Biochemist: How does a binder grip a site made largely of glycine-rich loops, where polar backbone lies among hydrophobic and charged side chains?

The target is a VOC family protein from Actinomycetes: MVSITGWHHITYPVGDIDAASAWYTRVLGGEVVMKTGFSDIDKRAGRNRQIWVKAGDSIINLAEGPVIARPEDLHFYHYAMHSPVDQLDEWIAHLEANDVEVLGPYGHGGVGLLSLYFDDPFGYRLEIIFDFGEYEVAKEEAIKRGGALGNPSAQYDWE

The starting minibinder is: GLEEKKEIVLKIFKEFIDFLLEKGKITKEEADEYYEKIKKFVESSKEEELDNIIEQVDAHAKYIKDFPPEEKKKQYEKRAKNEVAFYTDPGLQ

Backbone model:
Amino acid sequence: MVSITGWHHITYPVGDIDAASAWYTRVLGGEVVMKTGFSDIDKRAGRNRQIWVKAGDSIINLAEGPVIARPEDLHFYHYAMHSPVDQLDEWIAHLEANDVEVLGPYGHGGVGLLSLYFDDPFGYRLEIIFDFGEYEVAKEEAIKRGGALGNPSAQYDWE
Amino acid sequence: GLEEKKEIVLKIFKEFIDFLLEKGKITKEEADEYYEKIKKFVESSKEEELDNIIEQVDAHAKYIKDFPPEEKKKQYEKRAKNEVAFYTDPGLQ
């Protein structure tokens, strides 16, 4: 029997790996847990530098290299992370205090999930998702904060 | 009916966009682009989708009706930003 126990990491190519590492550490509260590509042997082998920033149980691998995706692709193909529901307002305040424009909270198709969306300095989209359990609870919490629910309706169109 | 609701929603979004433009949160070019995207969305919308937008805007307005004037303005800005982005940002569609 085979199994997967969770995501280990996602890789984001970044133009300035030291600046990216600092941003992810500061804004996500992440911790640098591994670096590769920094030795003289690596440099001679032409290996790109990589830094792992751990946020919760997940790792974002910052890989030194050009950002080559189109901006719309960077928003659609994004990384989402869990946070406890009682931290929703604290996340909004924290992102604003770090000059990160935050969008949301937005609901998801009739379920009790709300999300905040924001971009890293390279345009990669990040999402923090909060599980309120029930749609009506999530709806009330989103409306209080100027958020929106019930879109896109196309996900639930049987016709 | 449906055409009346389309007019209501378009007016709501025009007011949101104009507010963001006046506050310097978006450029004139962005405002023109956003209005065109929202017109296309509204033109193709079902009545149910327009009802959902109106209901949520009304519920938020009711929730903040007794807030101090400056706080109501901050809440309106949040609503305008979030609602406009929801229909114009590719990653949210």

Structural biologist: All structures and binding outcomes here are computed, and none comes from an assay. Each round makes replacements in the template, the best binder so far.

Biochemist: What happens with R79H+K81E+G91Y?

Structural biologist: Binder R79 and K81, in helix 4, hydrogen-bond to the target backbone at G147 and V102 respectively, while loop residue G91 grazes target H75. Predicted binding is unchanged. Both bonds disappear and E81 approaches the target's like-charged E101, but Y91 rests against H75 and binder K78 takes over the V102 bond. Gains may offset losses.

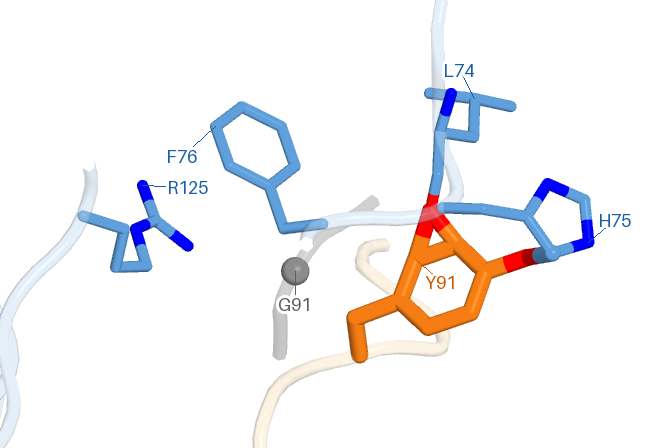
G91Y is shown near target H75, F76 and R125, with the old residue gray, the new orange and the target blue. In every panel, a dashed line is a polar contact in that particular model; the description keeps to bonds found in a majority of the models.

Biochemist: And reversing a charge with D89K?

Structural biologist: Loop residue D89 forms a salt bridge with target R125 and a hydrogen bond with H75. The reversal leaves predicted binding unchanged. Lysine finds no lasting partner, so those links appear dispensable.

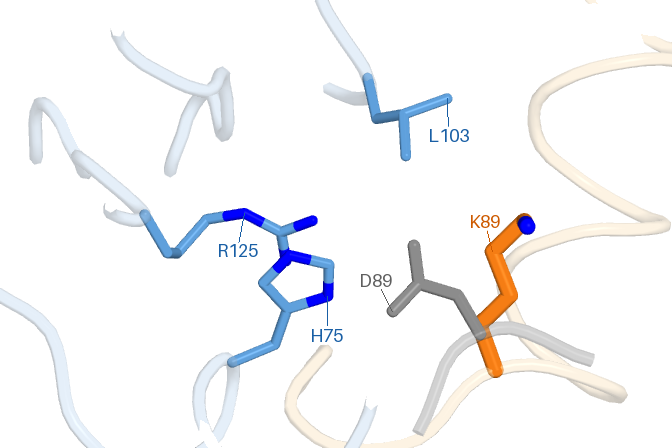
D89K is shown with target H75, L103 and R125.

Biochemist: What about L92M, in the same loop?

Structural biologist: L92 lies against target Y106 and Y117. Predicted binding is again unchanged. Methionine covers both rings too, so either hydrophobic side chain seems adequate.

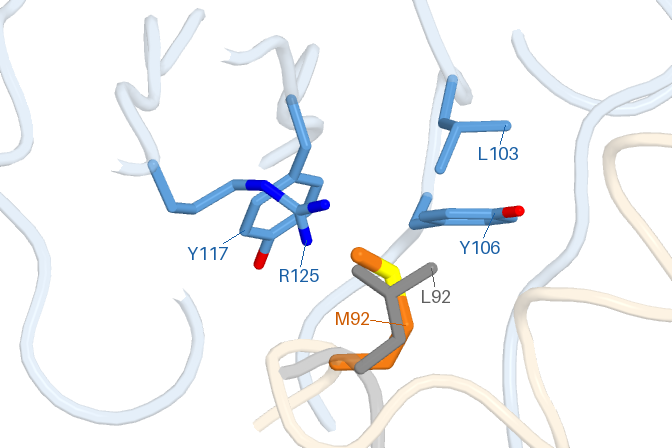
L92M appears beside target Y106 and Y117.

Biochemist: What does Q56E do in helix 3?

Structural biologist: Q56 touches target L149 and hydrogen-bonds to its backbone. Predicted binding stays level. Glutamate preserves both interactions, which probably explains the tolerance. The starting design remains the template.

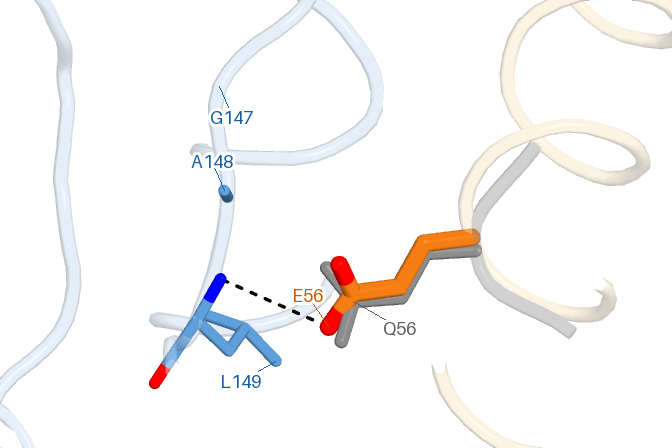
Q56E is drawn with target G147, A148 and L149.

Biochemist: And Q75F?

Structural biologist: Q75, in helix 4, only brushes target K144. This variant is predicted to bind more tightly and becomes the template. The ring settles against target R145 and G146, plausibly because glycine leaves an accessible surface for a flat side chain. Meanwhile, binder H60 gains a hydrogen bond to the target's G147 backbone as R79 loses its own.

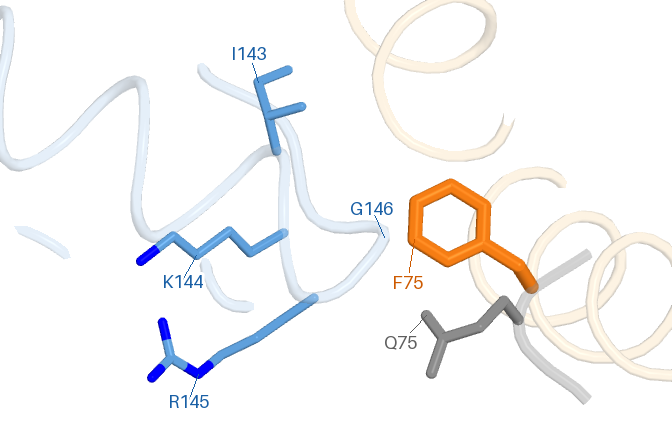
Q75F is shown alongside target K144, R145 and G146.

Biochemist: How does A59L fare?

Structural biologist: A59, in helix 3, contacts target I143. Predicted binding is improved, and L59 is carried forward. Leucine meets the same isoleucine, which binder Q56 now also touches. The larger side chain probably buries more hydrophobic surface.

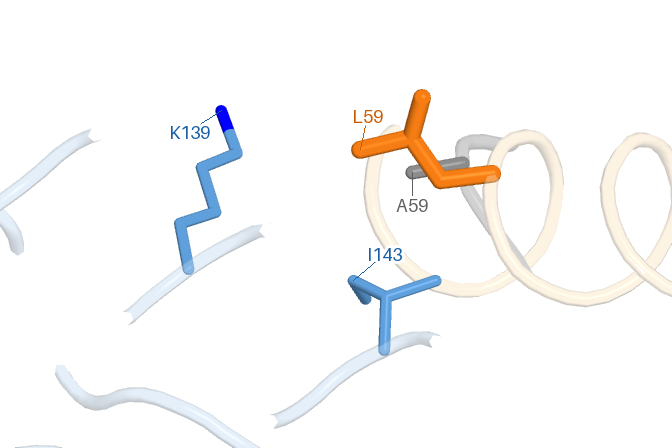
A59L appears with target K139 and I143.

Biochemist: What follows from N82H?

Structural biologist: N82, in helix 4, hydrogen-bonds to the backbone of target G104 and G146 and nestles against G104 and Y106, while its own backbone bonds to Y106. Predicted binding is reduced, so asparagine stays. Histidine keeps all these interactions and adds target L103, so the contacts don't explain the loss. Its bulkier ring may fit less comfortably.

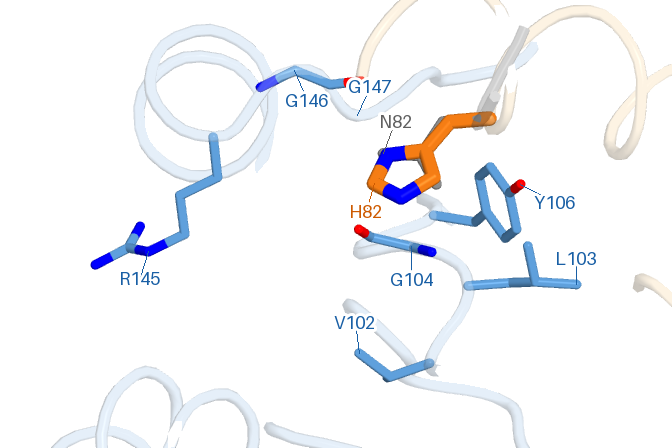
N82H is drawn among target L103, G104, Y106 and G146.

Biochemist: And F86S, a turn further along?

Structural biologist: In the template, F86 lies across target Y106, L149 and G150. The serine variant is predicted to bind more weakly and is dropped. Serine scarcely reaches the target, and new contacts from binder F41 and Y87 to target P152 apparently cannot repay the lost aromatic packing.

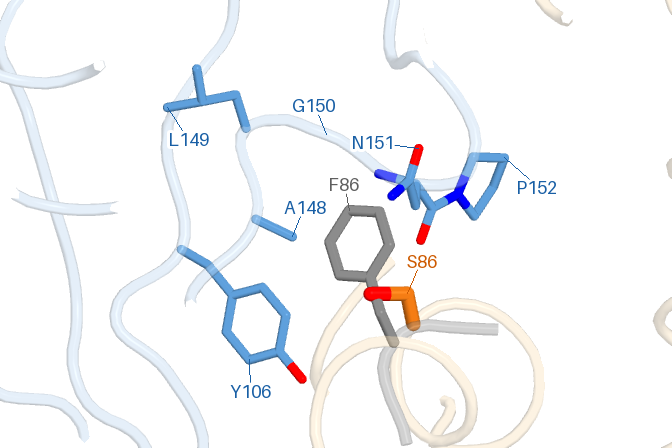
F86S is shown with target Y106, L149 and G150.

Biochemist: What comes of A61D+K73E+E83F?

Structural biologist: A61 in helix 3 and K73 in helix 4 have no stable target contacts, and E83 in helix 4 skims target G147 and A148. Predicted binding is improved, and all three replacements enter the template. F83 and binder F86 now press against A148, while D61 and E73 remain off the interface and a few contacts elsewhere lapse. Added hydrophobic burial is a plausible reason, but this round cannot credit any single replacement.

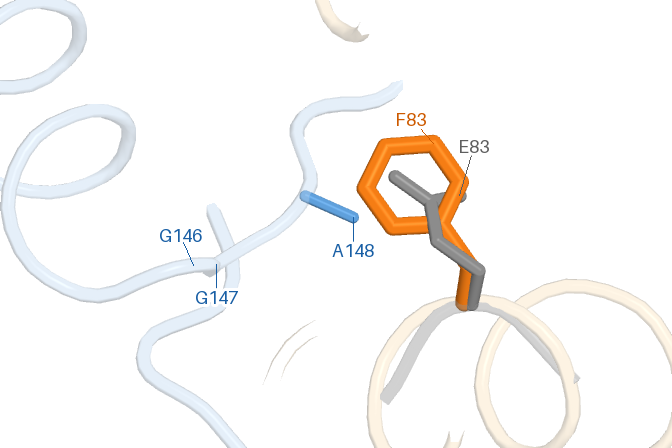
E83F appears beside target G146, G147 and A148.

Biochemist: Back at position 59, what about L59M?

Structural biologist: L59 sits against target I143. With methionine, predicted binding is unchanged, so leucine stays. M59 reaches target K139 as well as I143, suggesting that extra reach adds little once the isoleucine is covered.

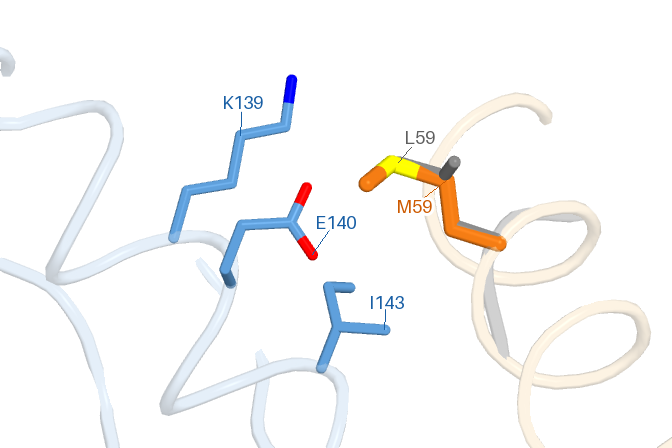
L59M is drawn with target K139, E140 and I143.

Biochemist: And E49S?

Structural biologist: E49, in helix 3, leans on target N151. This round leaves predicted binding unchanged. Serine makes only glancing contact, so that packing probably contributes little.

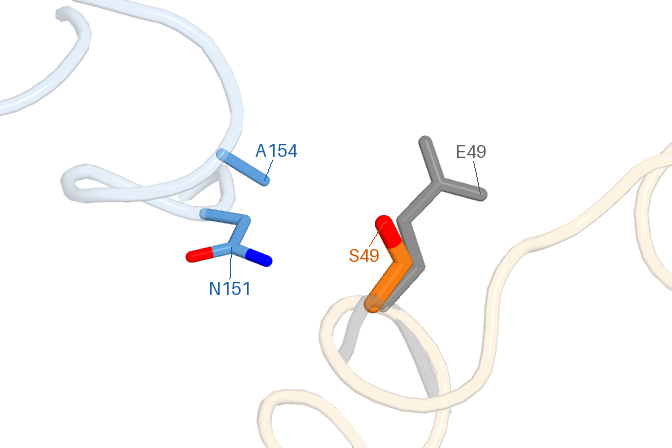
E49S is shown near target N151 and A154.

Biochemist: What about E49R instead?

Structural biologist: The template still has E49 against target N151, and predicted binding is unchanged here too. Arginine hardly engages N151. With negative, neutral and positive residues faring alike, charge seems unimportant here.

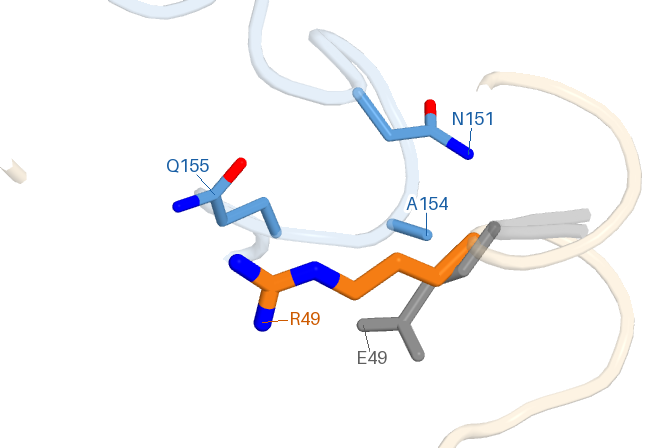
E49R appears with target N151, A154 and Q155.

Biochemist: What does adding a hydroxyl through F83Y do?

Structural biologist: F83 rests on target A148. The variant is predicted to bind about as tightly, and F83 stays. Tyrosine retains that contact, touches target G147 and hydrogen-bonds to its backbone. The new bond may merely repay the cost of taking the hydroxyl out of water.

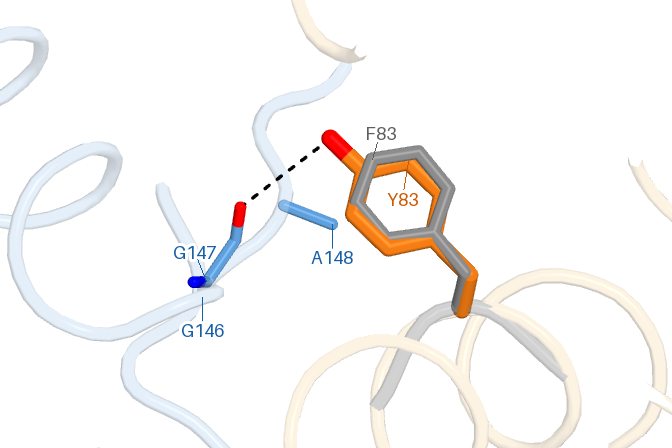
F83Y is drawn beside target G147 and A148.

Biochemist: And Y87R?

Structural biologist: Y87, in helix 4, just grazes target L149. Predicted binding is unchanged, as is the template. Arginine is equally peripheral, which likely explains the indifference.

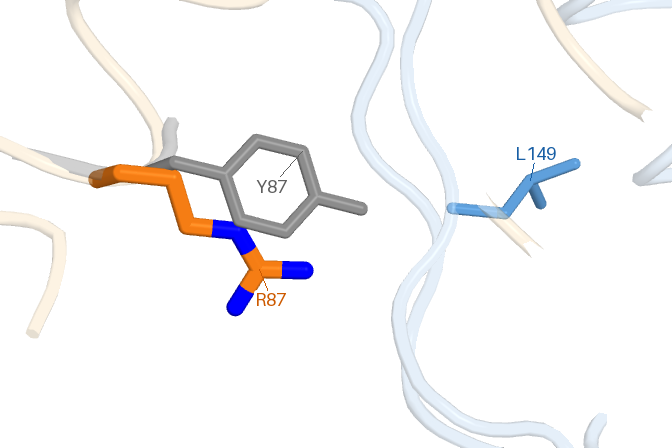
Y87R is shown with target L149.

Biochemist: How does N82K turn out?

Structural biologist: N82 bridges the backbones of target G104 and G146 and contacts Y106. With lysine, predicted binding is reduced, and the replacement is discarded. K82 holds on to G104 and Y106 but bonds to the backbone of target R145 instead of G146. Both larger residues tried here fall short, suggesting that a compact amide suits this gap.

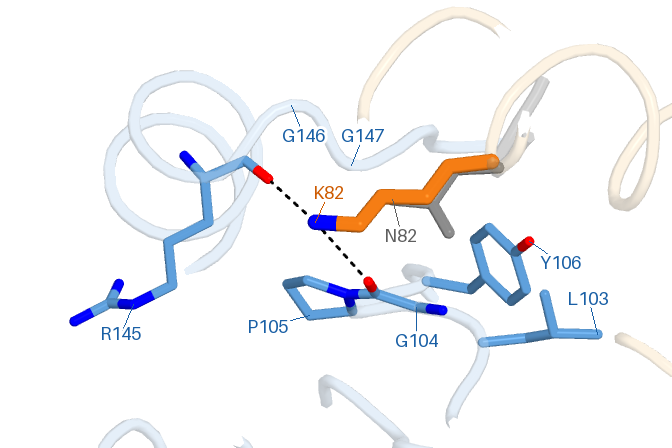
N82K appears among target G104, Y106, R145 and G146.

Biochemist: Which design is best overall?

Structural biologist: The one carrying A59L+A61D+K73E+Q75F+E83F. It is predicted to bind far more tightly than the start, and its interface is modelled with confidence.

Its sequence is: GLEEKKEIVLKIFKEFIDFLLEKGKITKEEADEYYEKIKKFVESSKEEELDNIIEQVDLHDKYIKDFPPEEKEKFYEKRAKNFVAFYTDPGLQ

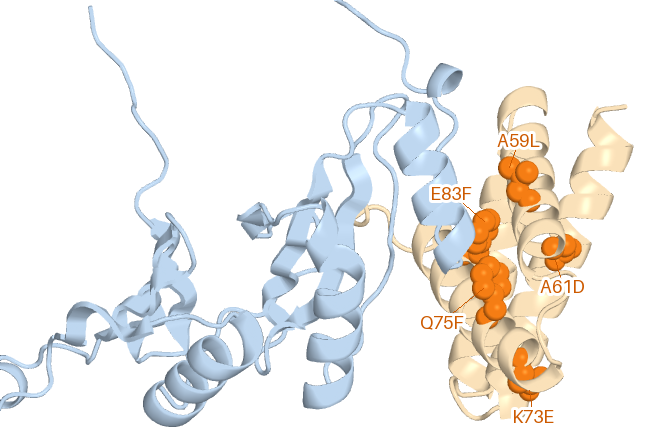
The whole final complex shows the target in pale blue, the binder in pale orange and side chains that differ from the start as orange spheres.

Biochemist: So what does this target want from a binder?

Structural biologist: The predictions favor hydrophobic packing from helices 3 and 4, combined with hydrogen bonds to the target's loop backbone. That means leucine or methionine at binder position 59 against target I143, phenylalanine at 75 over target R145 and G146, and asparagine at 82 between target G104 and G146. They also favor phenylalanine at 86 across target Y106 and A148 to G150. Phenylalanine and tyrosine serve equally at 83, beside target A148, though the ring's own benefit is never isolated.

Binder positions 49, 56, 87, 89 and 92 tolerate the replacements tried, and an extra hydrogen bond need not improve predicted binding. The changes to avoid are enlarging N82 to histidine or lysine and trading the F86 ring for a small polar side chain.